Researcher: An arginine projects from a helix of the bacterial ribosome maturation factor RimP, among acidic and hydrophobic side chains. That surface is the site for this nanobody.

The target sequence is MSVEKIANLLRSMLDGTDLELLDLKVLGSKGRTMVYAILDHRLRPVGIGELTKISRRFEDLLDMDQDVPREYALNVTSPGIDHPLTHEWEYAKNVGRKLSVQLVTADDRGTSATSEDKQSPSQVGNPYKKGAGSIEQFETFDGELTEVREGELHFADGRTVPLQQVHEAKVKLPW

The starting binder is DVQLVESGGGLVQPGGSLRLSCAASESISSKTEAAWYRQGPGEQRELVAVIIYGDNTKYADSVKGRFTISRDNAKNMVYLLMSNLRPEDTAVYYCNRNVLGPWGQGTQVTVSS

Modeller: All the structures and binding effects we discuss are computed predictions, with no laboratory measurement behind them. The arginine is the target's Arg57, initially met by the binder's Glu33, Tyr37, Asn96 and Val99. Each candidate changes the best binder so far, the reference, and is compared with it.

Researcher: In CDR1, Lys31 grazes the target's Asp15 and Gly16. Is Lys31Trp a poorer binder than the reference?

Modeller: No, it is predicted to be equivalent, so the reference stands. Tryptophan only brushes Asp15. The binder's Thr32 gains hydrogen bonds to that aspartate, perhaps offset by bonds lost from its Tyr37 and Asn96.

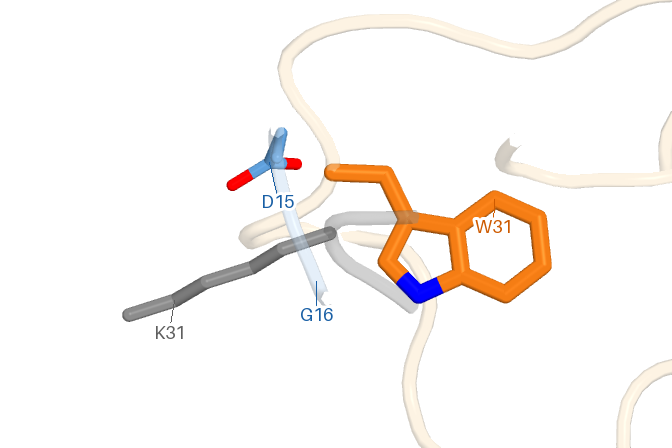
Lys31Trp, with the old side chain gray, the new one orange, and the target's Asp15 and Gly16 blue. These views use one predicted model apiece and draw its polar contacts as dashes; the description keeps to bonds found in a majority of the models.

Researcher: Which direction does binding move with Lys31Asp, at the same spot?

Modeller: Downward, in the prediction. The new aspartate hardly reaches the target's Asp15, though repulsion between the two acids may be responsible.

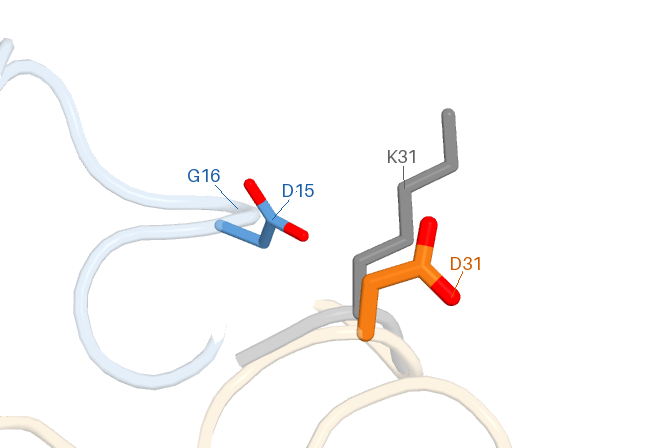
Lys31Asp beside the target's Asp15 and Gly16.

Researcher: Asn96 in CDR3 hydrogen-bonds to the target's Arg57. What consequence does Asn96Tyr have?

Modeller: Predicted binding becomes stronger, making this the reference. Tyrosine lies against Arg57, and an aromatic ring probably suits arginine's flat, charged end. The binder's Val99 also shifts its contacts, gaining the target's Leu14 and a backbone hydrogen bond to Arg57.

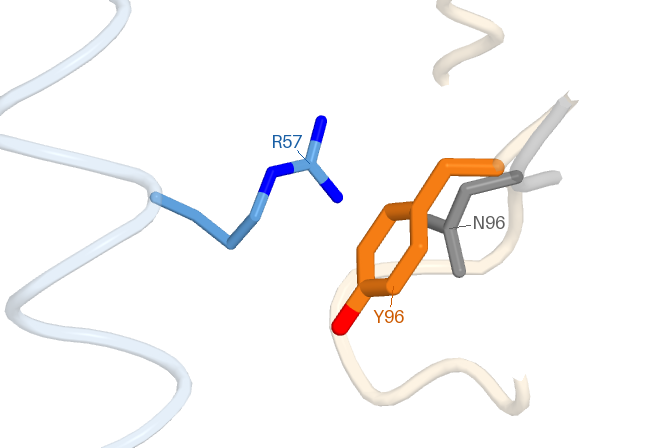
Asn96Tyr with the target's Arg57.

Researcher: Val99 also touches the target's Met13. Is Val99Ala an improvement?

Modeller: No, it is modelled as on par, and valine stays. Alanine loses the target's Leu14 and Arg57 but forms a backbone hydrogen bond with Met13. That bond and new ones from CDR1 may compensate.

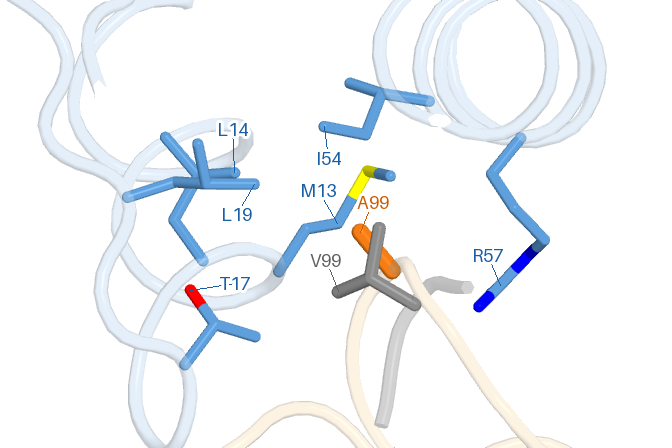
Val99Ala near the target's Met13, Leu14 and Arg57.

Researcher: Ile52 in CDR2 rests on the target's Ser12. Give me a call on Ile52Gly: keep, cut or indifferent?

Modeller: Cut, since computed binding worsens. Glycine makes no lasting contact, and the binder's Glu33 loses its salt bridge to the target's Arg57. Removing the side chain probably costs packing and loosens the loop.

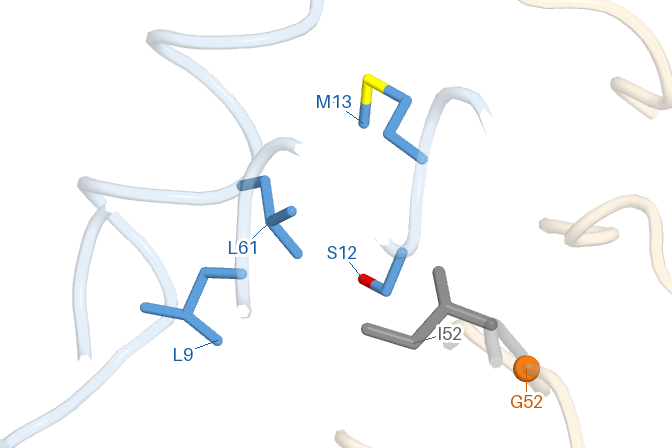
Ile52Gly near the target's Leu9, Ser12 and Met13.

Researcher: The binder's Ser29 skims the target's Gly16, Tyr53 touches its Ser12 and Asp15, and Leu100 sits against its Leu19, Glu50, Lys53 and Ile54. Is Ser29Leu/Tyr53Asn/Leu100Tyr, with one change in each CDR, a poorer binder?

Modeller: No, it is predicted to be equivalent and is not carried forward. Leu29 remains peripheral, and Asn53 retains only Ser12. Tyr100 gives up the target's Lys53 and Ile54 but hydrogen-bonds to Glu50, so gains and losses may cancel.

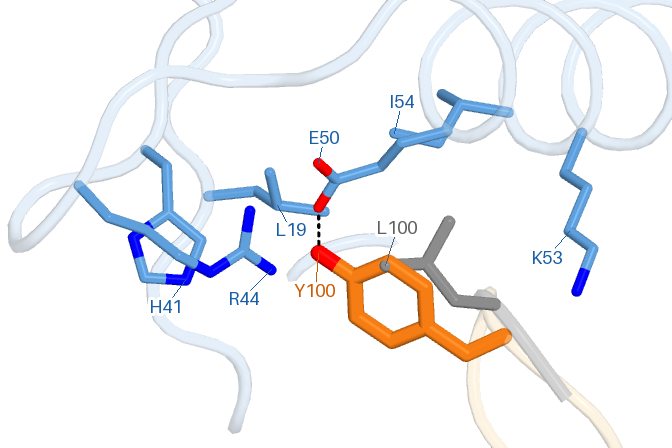
Leu100Tyr among the target's Leu19, Glu50, Lys53 and Ile54.

Researcher: Which way does binding move with Tyr53Arg alone, replacing that CDR2 ring against the target's Ser12 and Asp15?

Modeller: Upward, by prediction, and this becomes the reference. Arginine keeps both contacts and adds a salt bridge to Asp15, so complementary charge is the likely benefit.

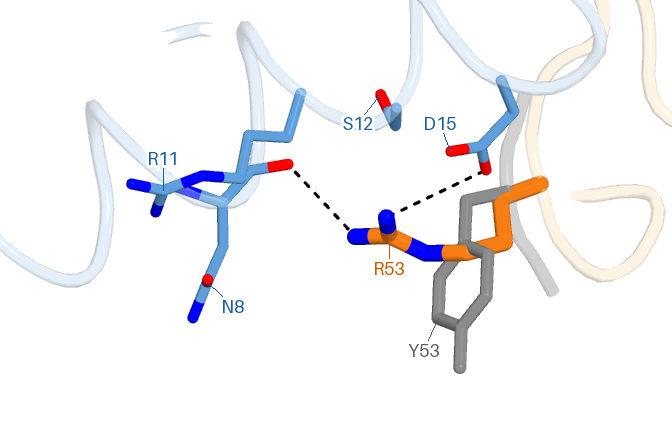
Tyr53Arg beside the target's Ser12 and Asp15.

Researcher: Leu100 still meets the target's Leu19, Glu50, Lys53 and Ile54. What does Leu100Asn do to binding?

Modeller: It is expected to weaken it. Asparagine hydrogen-bonds to Glu50 but loses Leu19 and Lys53. A small polar group seems a poor substitute for leucine's hydrophobic bulk.

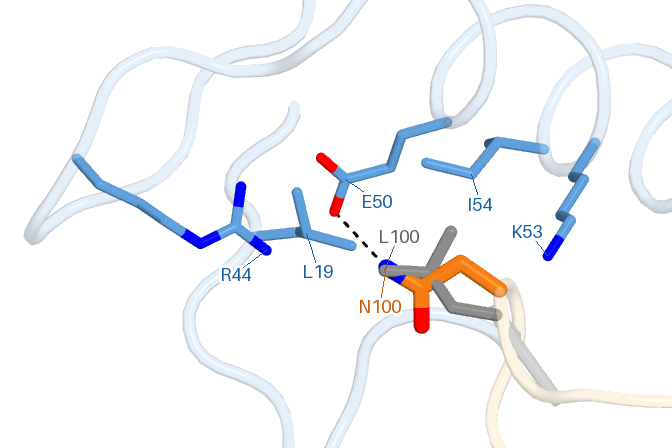
Leu100Asn among the target's Leu19, Glu50, Lys53 and Ile54.

Researcher: Tyr59 in CDR2 brushes the target's Met64, Tyr96 lies on its Arg57, and Leu100 covers the patch around its Ile54. Is Tyr59Trp/Tyr96Lys/Leu100Thr an improvement?

Modeller: No, it is a predicted step backward. Trp59 stays marginal, Lys96 puts positive charge beside Arg57, and Thr100 loses the target's Leu19 and Lys53. Either repulsion or lost packing could explain it.

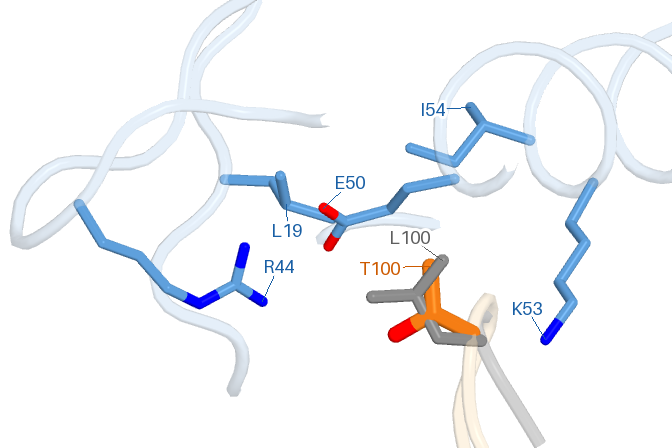
Leu100Thr among the target's Leu19, Glu50, Lys53 and Ile54.

Researcher: The binder's Arg53 touches the target's Ser12 and pairs with its Asp15. Keep, cut or indifferent on Arg53Glu?

Modeller: Cut, because modelled binding worsens. The packing and salt bridge disappear, and glutamate sits close to Asp15, which probably repels it.

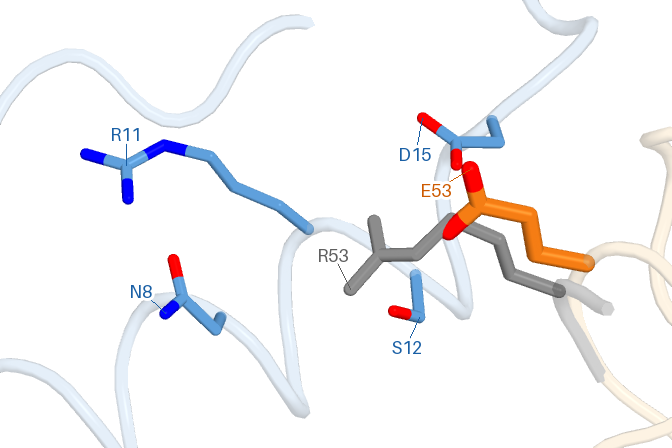
Arg53Glu beside the target's Ser12 and Asp15.

Researcher: Lys58 in CDR2 leans on the target's Leu9 and forms a salt bridge with its Asp65. Is Lys58Asn a poorer binder?

Modeller: Yes, it is predicted to be poorer. Asparagine loses both and touches the target's Met64 instead. It apparently lacks the reach and charge this position needs.

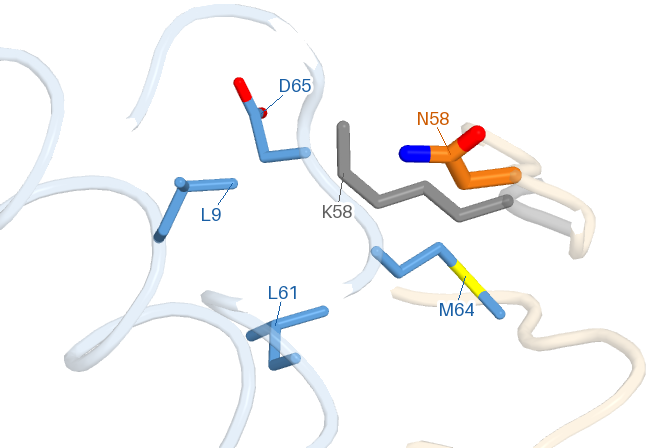
Lys58Asn near the target's Leu9, Met64 and Asp65.

Researcher: In the current reference, Lys31 rests against the target's Asp15. Which direction does Lys31Leu take binding?

Modeller: Downward, as computed. Leucine only grazes Asp15. Losing contact and positive charge there may matter, but neutral tryptophan is tolerated in the starting design, so charge alone cannot explain this position.

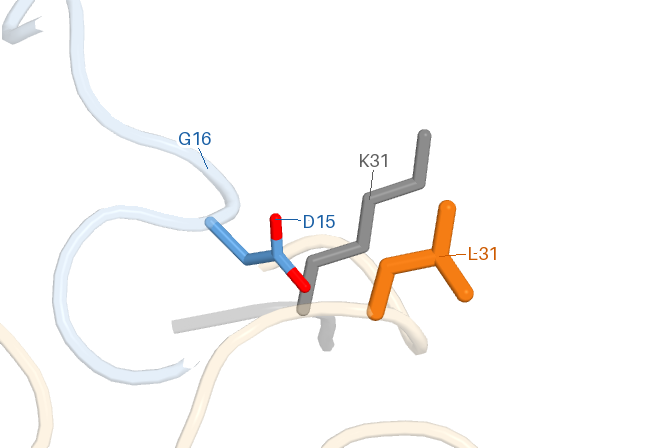
Lys31Leu beside the target's Asp15 and Gly16.

Researcher: Thr32 in CDR1 skims the target's Asp15 and Gly16, Tyr59 brushes its Met64, and Val99 now touches its Met13, Leu14, Ile54 and Arg57. What follows from Thr32Met/Tyr59Phe/Val99Ile?

Modeller: Predicted binding is about unchanged, and the reference stays. Met32 reaches the target's Gly16 and Thr17, Phe59 remains marginal, and Ile99 trades the target's Met13 for its Phe58. The binder's Leu100 slips off the target's Lys53, possibly offsetting any gain.

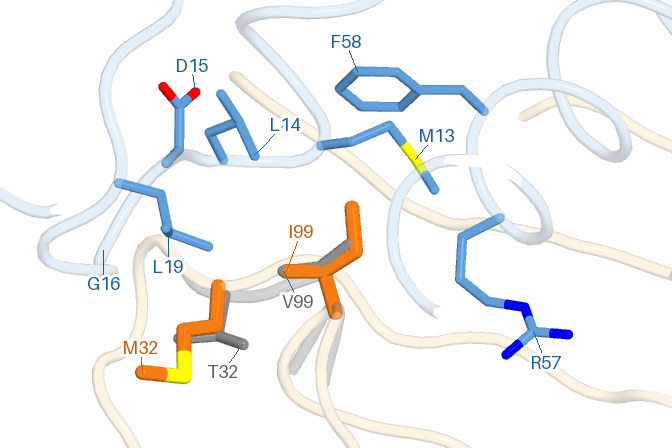
Val99Ile and Thr32Met near the target's Leu14, Gly16, Arg57 and Phe58.

Researcher: Is Arg53Lys an improvement on the arginine that pairs with the target's Asp15?

Modeller: No, it is computed to be on par, so arginine remains. Lysine touches the target's Ser12 and Asp15 without a salt bridge, suggesting that nearby positive charge matters more than an exact pairing.

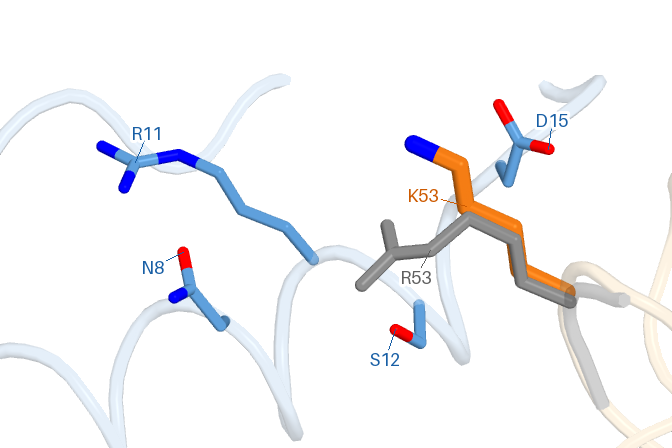
Arg53Lys beside the target's Ser12 and Asp15.

Researcher: What is your call on Leu100Ser, replacing the leucine against the target's Leu19, Glu50, Lys53 and Ile54?

Modeller: Cut, as predicted binding is far worse. Serine retains only Glu50. It is smaller than asparagine and fares worse, which fits a need to cover this patch.

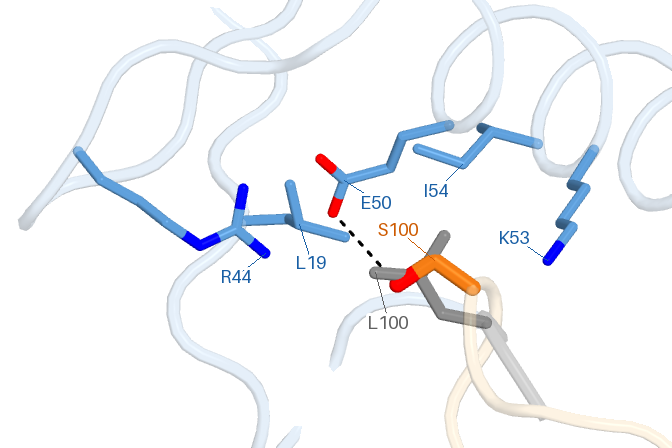
Leu100Ser among the target's Leu19, Glu50, Lys53 and Ile54.

Researcher: Val50 in CDR2 grazes the target's Leu61 and Met64, Tyr96 lies on its Arg57, and Asn98 in CDR3 just reaches its Thr17 and Arg57. Is Val50Ile/Tyr96Asn/Asn98Pro a poorer binder?

Modeller: Yes, far poorer in the prediction. The binder cannot be placed reliably, so contacts offer no explanation. Losing the helpful tyrosine may contribute, and proline may distort CDR3, but the effects cannot be separated.

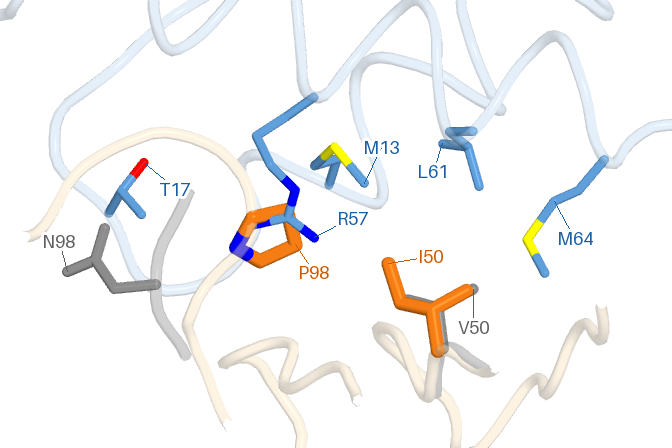
Asn98Pro and Val50Ile, laid onto the earlier design's pose, near the target's Thr17, Arg57, Leu61 and Met64.

Researcher: Thr32 skims the target's Asp15 and Gly16, Glu33 touches its Met13 and pairs with its Arg57, and Asn98 is marginal. Which direction does binding move with Thr32His/Glu33Thr/Asn98Gly?

Modeller: Upward, by prediction, making this the reference. His32 nestles against the target's Gly16 and Thr17 and hydrogen-bonds to the Gly16 backbone. Thr33 keeps Met13 but loses the salt bridge, while Gly98 has no stable contact. A better fit to the target's loop may outweigh the losses, which include Leu100's contact with the target's Leu19, though no single change can take the credit.

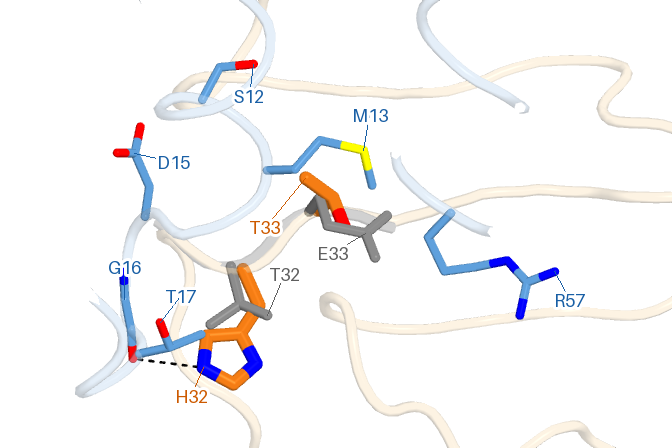
Thr32His and Glu33Thr near the target's Met13, Gly16, Thr17 and Arg57.

Researcher: Which design is best overall?

Modeller: That candidate, carrying Thr32His/Glu33Thr/Tyr53Arg/Asn96Tyr/Asn98Gly. It is predicted to bind far better than the start, with moderate confidence in its interface.

Its sequence is DVQLVESGGGLVQPGGSLRLSCAASESISSKHTAAWYRQGPGEQRELVAVIIRGDNTKYADSVKGRFTISRDNAKNMVYLLMSNLRPEDTAVYYCYRGVLGPWGQGTQVTVSS

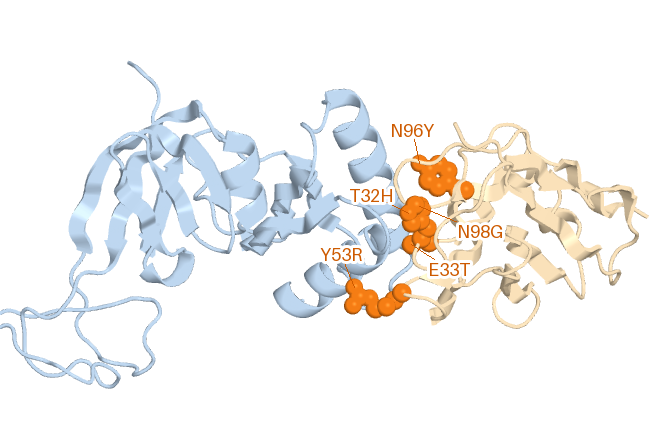
The final complex, with the target pale blue, the binder pale orange, and side chains that differ from the start as orange spheres.

Researcher: What does this target want from a binder?

Modeller: The predictions favor an aromatic ring at binder position 96 against the target's Arg57. They also favor positive side chains at binder positions 53 and 58, facing the target's Asp15 and Asp65, and hydrophobic bulk at 52 and 100, against its Ser12 and the patch around Ile54. The binder's His32 fits the target's loop at Gly16, although its benefit is seen only in combination. Framework residues Tyr37, Leu47, Asp61 and Trp103 add contacts whose importance is untested, while binder position 99 tolerates smaller or larger aliphatic groups.

The predictions argue against placing acids near the target's Asp15, putting leucine at binder position 31, stripping the side chain from 52, or using short polar residues at 58 and 100. Lysine at 96 and proline at 98 also deserve caution, though each appears only alongside other changes.